Researcher: The target is a GyrI-like domain-containing protein from Eubacteriales, possibly just one domain of it: MEGDHHIPNFWRETPQETYDKILSLANAEPKGLLGVCANFSGHEFDYFIAASTTKQDLLDLEKLEVPATTWVIFEQEGTIPDLIGGFWSEWLPSSGYRRANENYPDIEVYPDEDFLKDNSKYELWFPVEKE

The starting design is a 78-residue minibinder: QVIEKDDGIVVRDPPATITLVFDYRIRINIKDFTVYYIDANKGNAIVYYEDDDETYVYPLRIYKNDDGEDIYFFLPLR

Where does it sit?

Modeller: Its strands pair with the target's around H43 to Y47, A51 to T53, E62 to V66 and W71 to E75. Binder arginines 12, 25 and 27 form salt bridges, and its later strands cover target I84 and W88. Every structure and outcome here is a computed prediction, not an assay result. Each step mutates the template, the best binder so far.

Researcher: Step one combines the loop mutations T17I, A40G and N41M. T17 grazes target E65 to A68, N41 grazes target S89, and A40 has no steady contact. Does this variant hold on as well as before?

Modeller: Yes, about as well in the prediction, so the template stays. All three positions remain peripheral, which probably explains it.

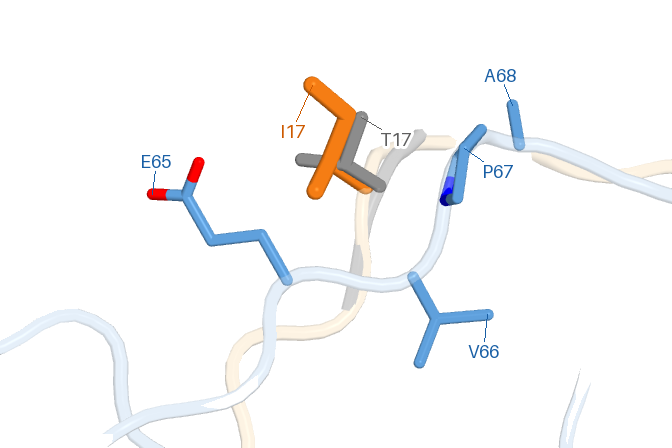
T17I beside target E65 to A68, with the old side chain gray, the new one orange and target residues blue. Here and below, any dashes link polar atoms that lie close in one sampled model; the text counts only contacts that most of the models share.

Researcher: Next come G8H, Y63H and P76L. G8 pairs with target E75's backbone, Y63 lies against target W88 and R99, and P76 makes only glancing contacts. Is binding better, or not?

Modeller: Not better; predicted binding is about unchanged, as is the template. The histidines preserve the old contacts, and binder L76 rests on target I7 and P8, for no net gain.

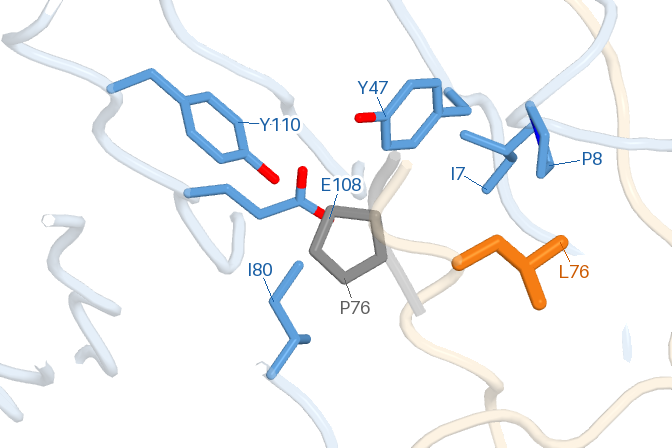
P76L with target I7, P8, Y47, I80, E108 and Y110.

Researcher: Loop residue L75 leans on target I80 and I84. Does L75S make the binder stickier?

Modeller: No, about equally sticky in the model, and we keep leucine. Serine only brushes target D106. New binder contacts with target D4 and H5 may offset the lost hydrophobic packing.

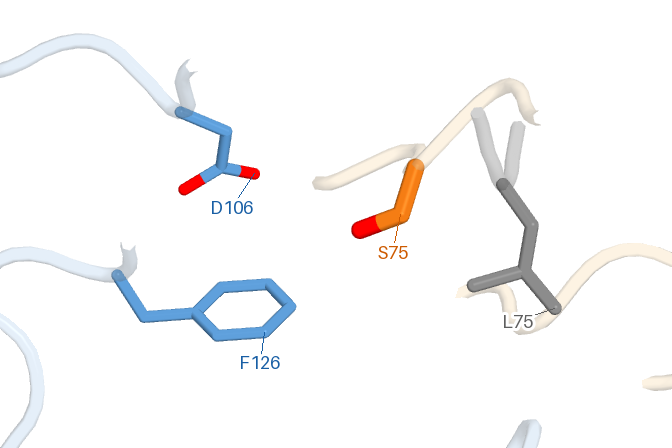
L75S with target D106 and F126, the old binder overlaid on the new pose.

Researcher: Now T19D, Y49S and R61A, all in strands. T19 touches target K63 and hydrogen-bonds to E65, Y49 meets target H6, and R61 covers target I84 and W88. Does the grip hold up?

Modeller: Yes, it is predicted to be even better, and this becomes the template. Binder D19 forms a salt bridge with target K63, despite nearby E65. Binder S49 has no steady partner, while A61 still touches target W88. The charge pair may help, but no mutation is isolated.

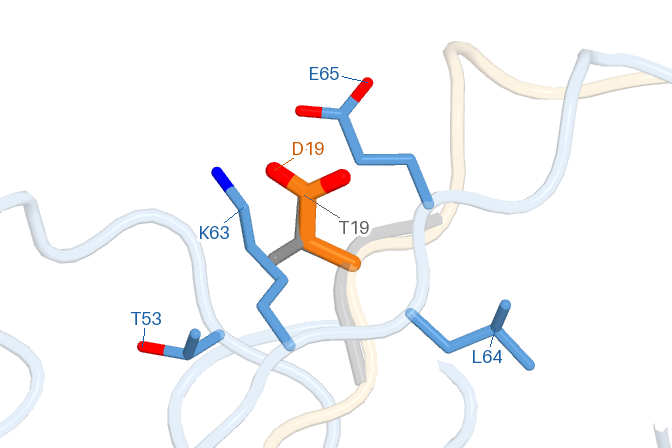
T19D with target T53, K63, L64 and E65.

Researcher: Strand residue Y72 lies along target G42 and H43, with a backbone bond to G42. Is binding better after Y72F?

Modeller: No, it's predicted to be worse, so tyrosine stays. Phenylalanine keeps those contacts, so they don't explain the missing hydroxyl's effect.

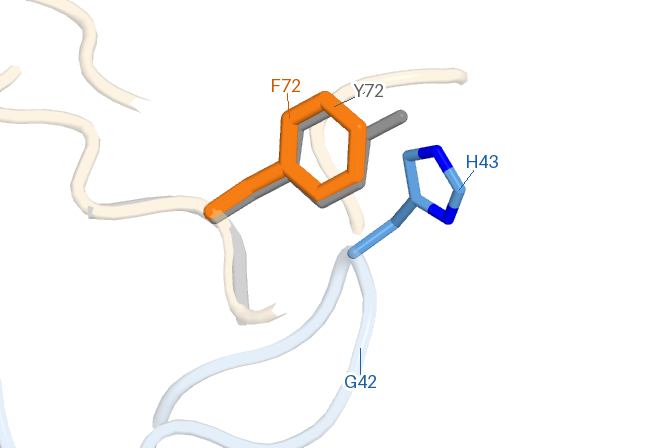
Y72F beside target G42 and H43.

Researcher: Take N41Y, A61G and F73I together. N41 skims target S89, A61 touches target W88, and strand residue F73 contacts target F40, W88, R99 and E102. Stickier?

Modeller: No, far less sticky in the prediction. Binder I73 retains only target F40, binder G61 hardly reaches W88, and Y41 finds no partner. Thinner packing around the tryptophan is a plausible cause, though the blame can't be divided.

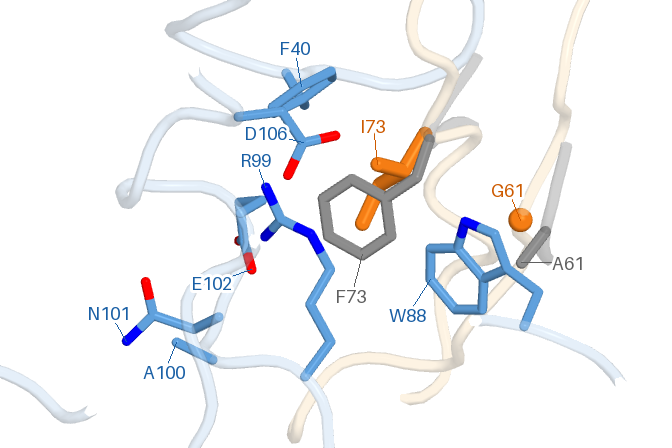
F73I and A61G with target F40, W88, R99 to E102 and D106.

Researcher: Loop residue F33 rests on target H6. Does the F33Y variant hold on as well?

Modeller: Yes, and better, by the prediction, so Y33 joins the template. It still rests on target H6. A hydroxyl may suit these polar surroundings, but no new contact explains the gain.

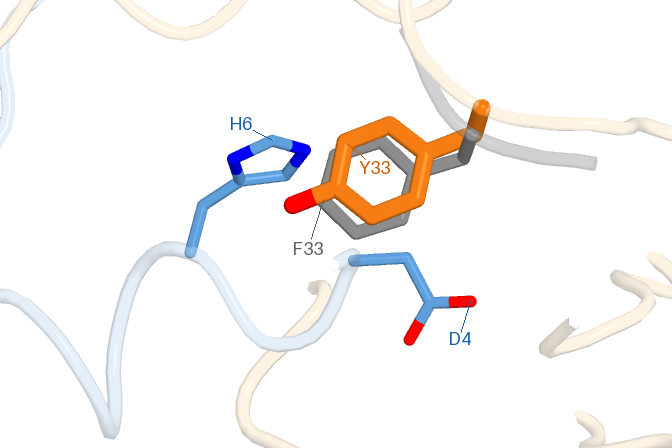
F33Y near target D4 and H6.

Researcher: Strand residue I28 meets target F45 through both backbone and side chain. Is I28F better, or not?

Modeller: Not. Predicted binding is much worse. The ring additionally reaches target H6, I7 and Y47, but binder Y33 loses H6. It may crowd out existing interactions.

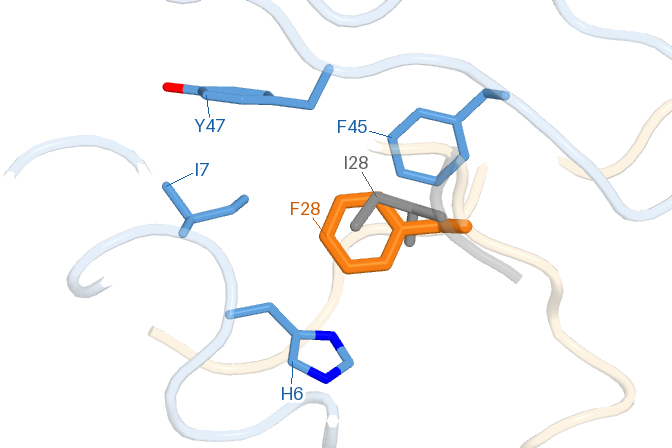
I28F among target H6, I7, F45 and Y47.

Researcher: Strand residue F22 sits against target F48, A50, E62 and K63. Does F22L make it stickier?

Modeller: No, much less sticky, the model says. Leucine loses target A50 and K63, and binder D19's salt bridge disappears. The broad ring probably fills this site better.

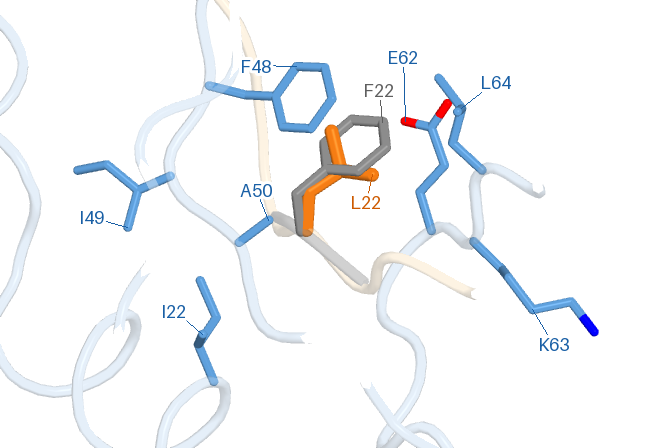
F22L with target I22, F48 to A50 and E62 to L64.

Researcher: Loop residue D51 touches target G3 and hydrogen-bonds with D4, despite their like charges. Does D51F hold on as well?

Modeller: No, it is expected to hold less well. The ring lies on target H5 instead. Those hydrogen bonds apparently matter more than the repulsion.

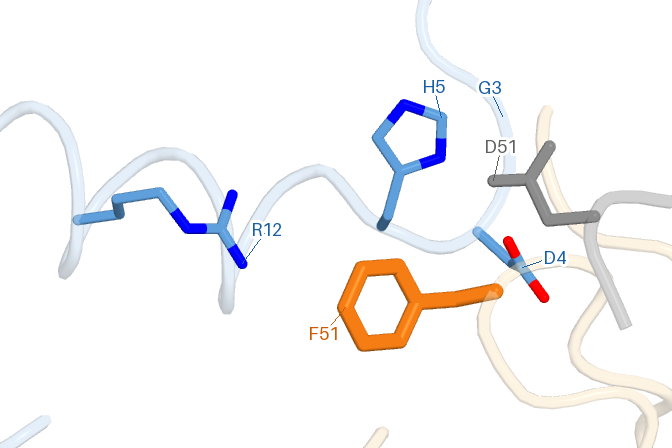
D51F with target G3, D4, H5 and R12.

Researcher: Suppose F22L comes with N44Y and V57Y, also in strands. N44 grazes target G85, and V57 has no steady contact. Is binding better?

Modeller: No, it's computed to be far worse. Neither tyrosine engages the target, and leucine sheds the same contacts as before. F22L alone could account for this.

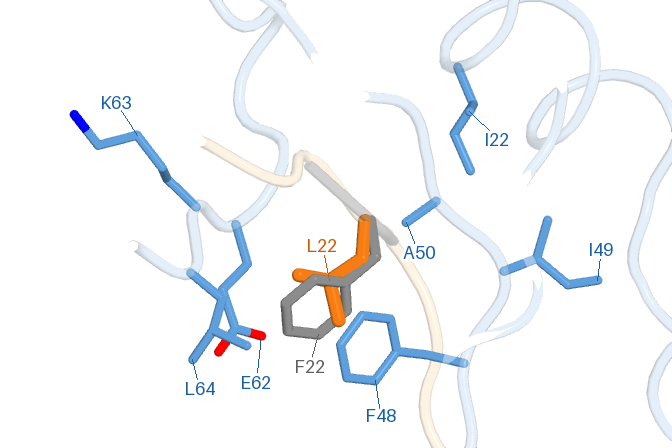
F22L with target I22, F48 to A50 and E62 to L64.

Researcher: A61 touches target W88. Is the binder stickier with A61L?

Modeller: No, far less so in the prediction. Leucine contacts target L124 instead, suggesting a shifted pose. The longer arginine did reach target W88, so shape may matter more than size.

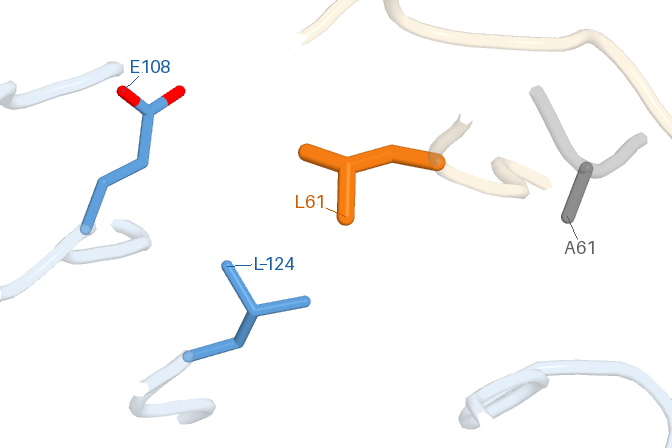
A61L with target E108 and L124, the old binder overlaid on the new pose.

Researcher: Strand residue N65 hydrogen-bonds to target E102. Does N65S hold on as well?

Modeller: No, its predicted hold is much weaker. Serine has no steady contact and is probably too short to reach the carboxylate.

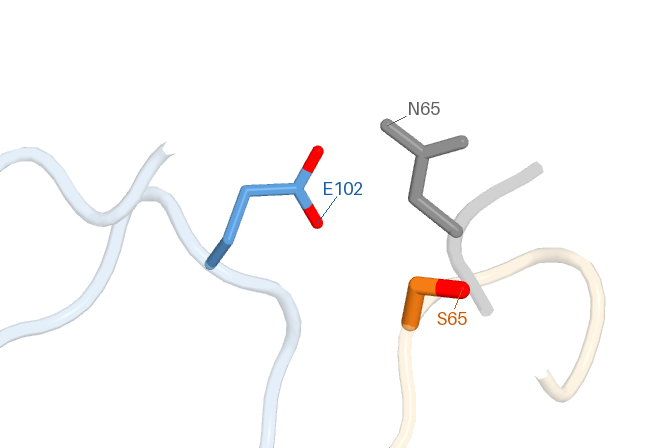
N65S with target E102.

Researcher: Strand residue D70 only brushes target G42. Is binding better after D70M, or not?

Modeller: Not. It's modelled as far worse. Methionine finds no partner, and binder contacts with target D4 and H6 are lost. The local contacts don't explain so large a drop.

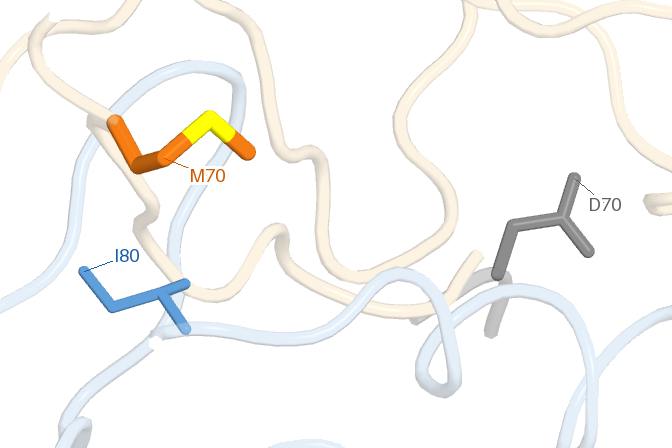
D70M with target I80, the old binder overlaid on the new pose.

Researcher: What about I28F and D51F with P59S? The first two positions meet target F45 and D4, and strand residue P59 touches target I84. Stickier?

Modeller: No, predicted to be much less sticky. Binder F28 again spreads toward target I7 and Y47, binder F51 cannot keep the hydrogen bonds, and S59 retains target I84. Both phenylalanines hurt separately, so serine can't be judged.

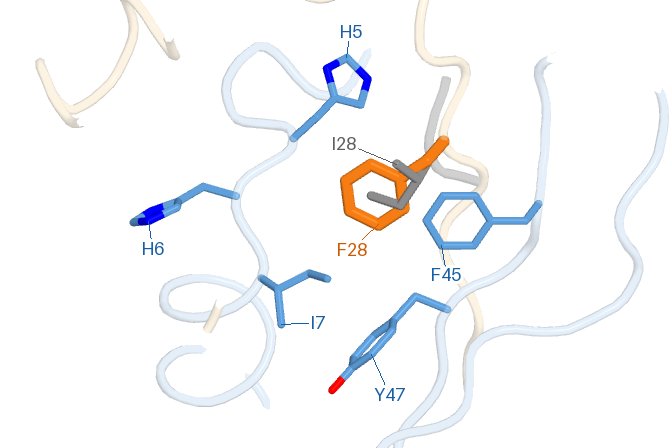
I28F with target H5, H6, I7, F45 and Y47.

Researcher: Loop residue D52 hydrogen-bonds to target H5. Does D52N keep its hold as well?

Modeller: No, the predicted hold drops sharply. Asparagine scarcely meets H5, and neighbouring bonds to target D4 vanish. The carboxylate may anchor this loop to the histidine.

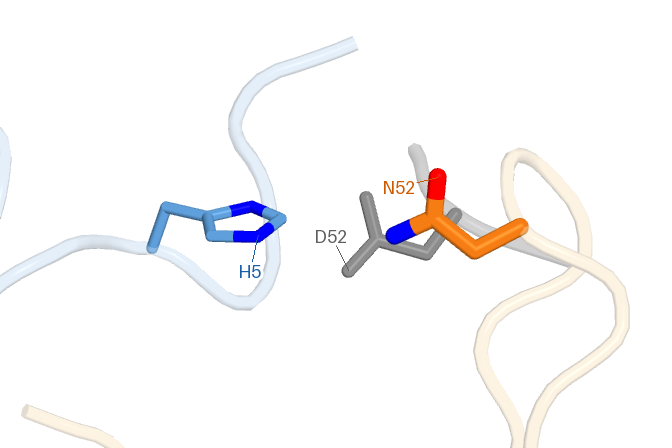
D52N beside target H5.

Researcher: Strand residue F74 packs against target F45. Is binding better with F74A?

Modeller: No, much worse in the model. Alanine loses that contact, presumably leaving a gap where two rings met.

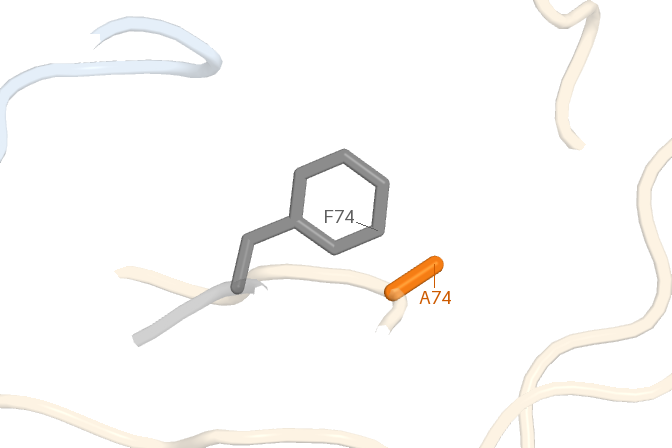
F74A, the old binder overlaid on the new pose, with no target residue near enough to draw.

Researcher: P59 touches target I84. Does P59W make the binder stickier?

Modeller: No, it is predicted to be far less sticky. Tryptophan adds target G85 and a hydrogen bond to P81's backbone, but binder contacts with target D4 and H6 go. Its bulk may displace the binder.

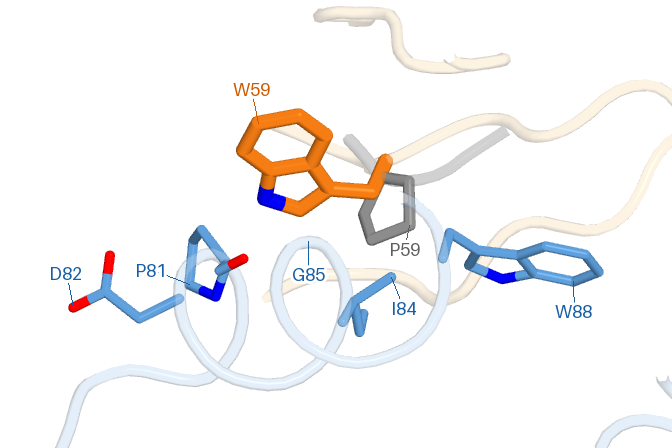
P59W with target P81, D82, I84, G85 and W88.

Researcher: Consider N44Y, P59S and P76Q. N44 grazes target G85, P59 touches target I84, and P76 rests on target I7 and F45. Does this hold on as well?

Modeller: No, far less well in the prediction. Binder Y44 reaches target P81, binder S59 keeps I84, and binder Q76 loses F45. A polar side chain may suit that hydrophobic spot poorly, but no mutation is isolated.

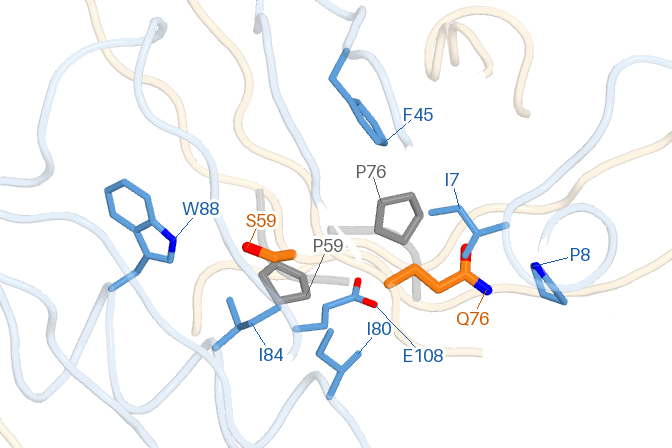
P76Q and P59S with target I7, P8, F45, I80, I84, W88 and E108.

Researcher: Which design comes out best?

Modeller: The one carrying T19D, Y49S, R61A and F33Y, with a confidently modelled interface and far better predicted binding than the start: QVIEKDDGIVVRDPPATIDLVFDYRIRINIKDYTVYYIDANKGNAIVYSEDDDETYVYPLAIYKNDDGEDIYFFLPLR

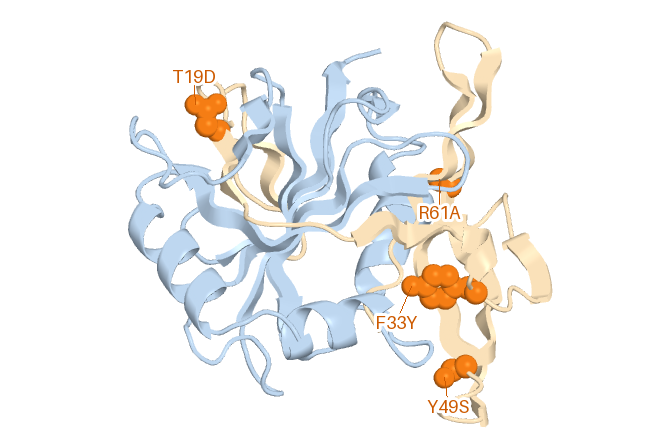
The final complex, target pale blue and binder pale orange, with side chains that differ from the start as orange spheres.

Researcher: So what does this target want?

Modeller: The predictions favor paired strands backed by well-fitted side chains. On the binder, that means aromatic F22 against target F48 and A50, F74 and compact I28 against target F45, and probably F73 and small A61 by target W88. Tyrosine beats phenylalanine at binder positions 33 and 72.

They also favor polar partners: binder N65 for target E102, binder D51 and D52 for target D4 and H5, and possibly binder D19 for target K63. Keep binder D70, though its role is unclear. The arginine salt bridges persist but go untested.

Avoid phenylalanine at binder positions 28 and 51, tryptophan at 59, leucine at 61, and shrinking 22, 65 or 74. Many weaker variants lose contacts near the target's N-terminus, even after distant mutations, so the predictions favor preserving the whole fit over adding local contacts.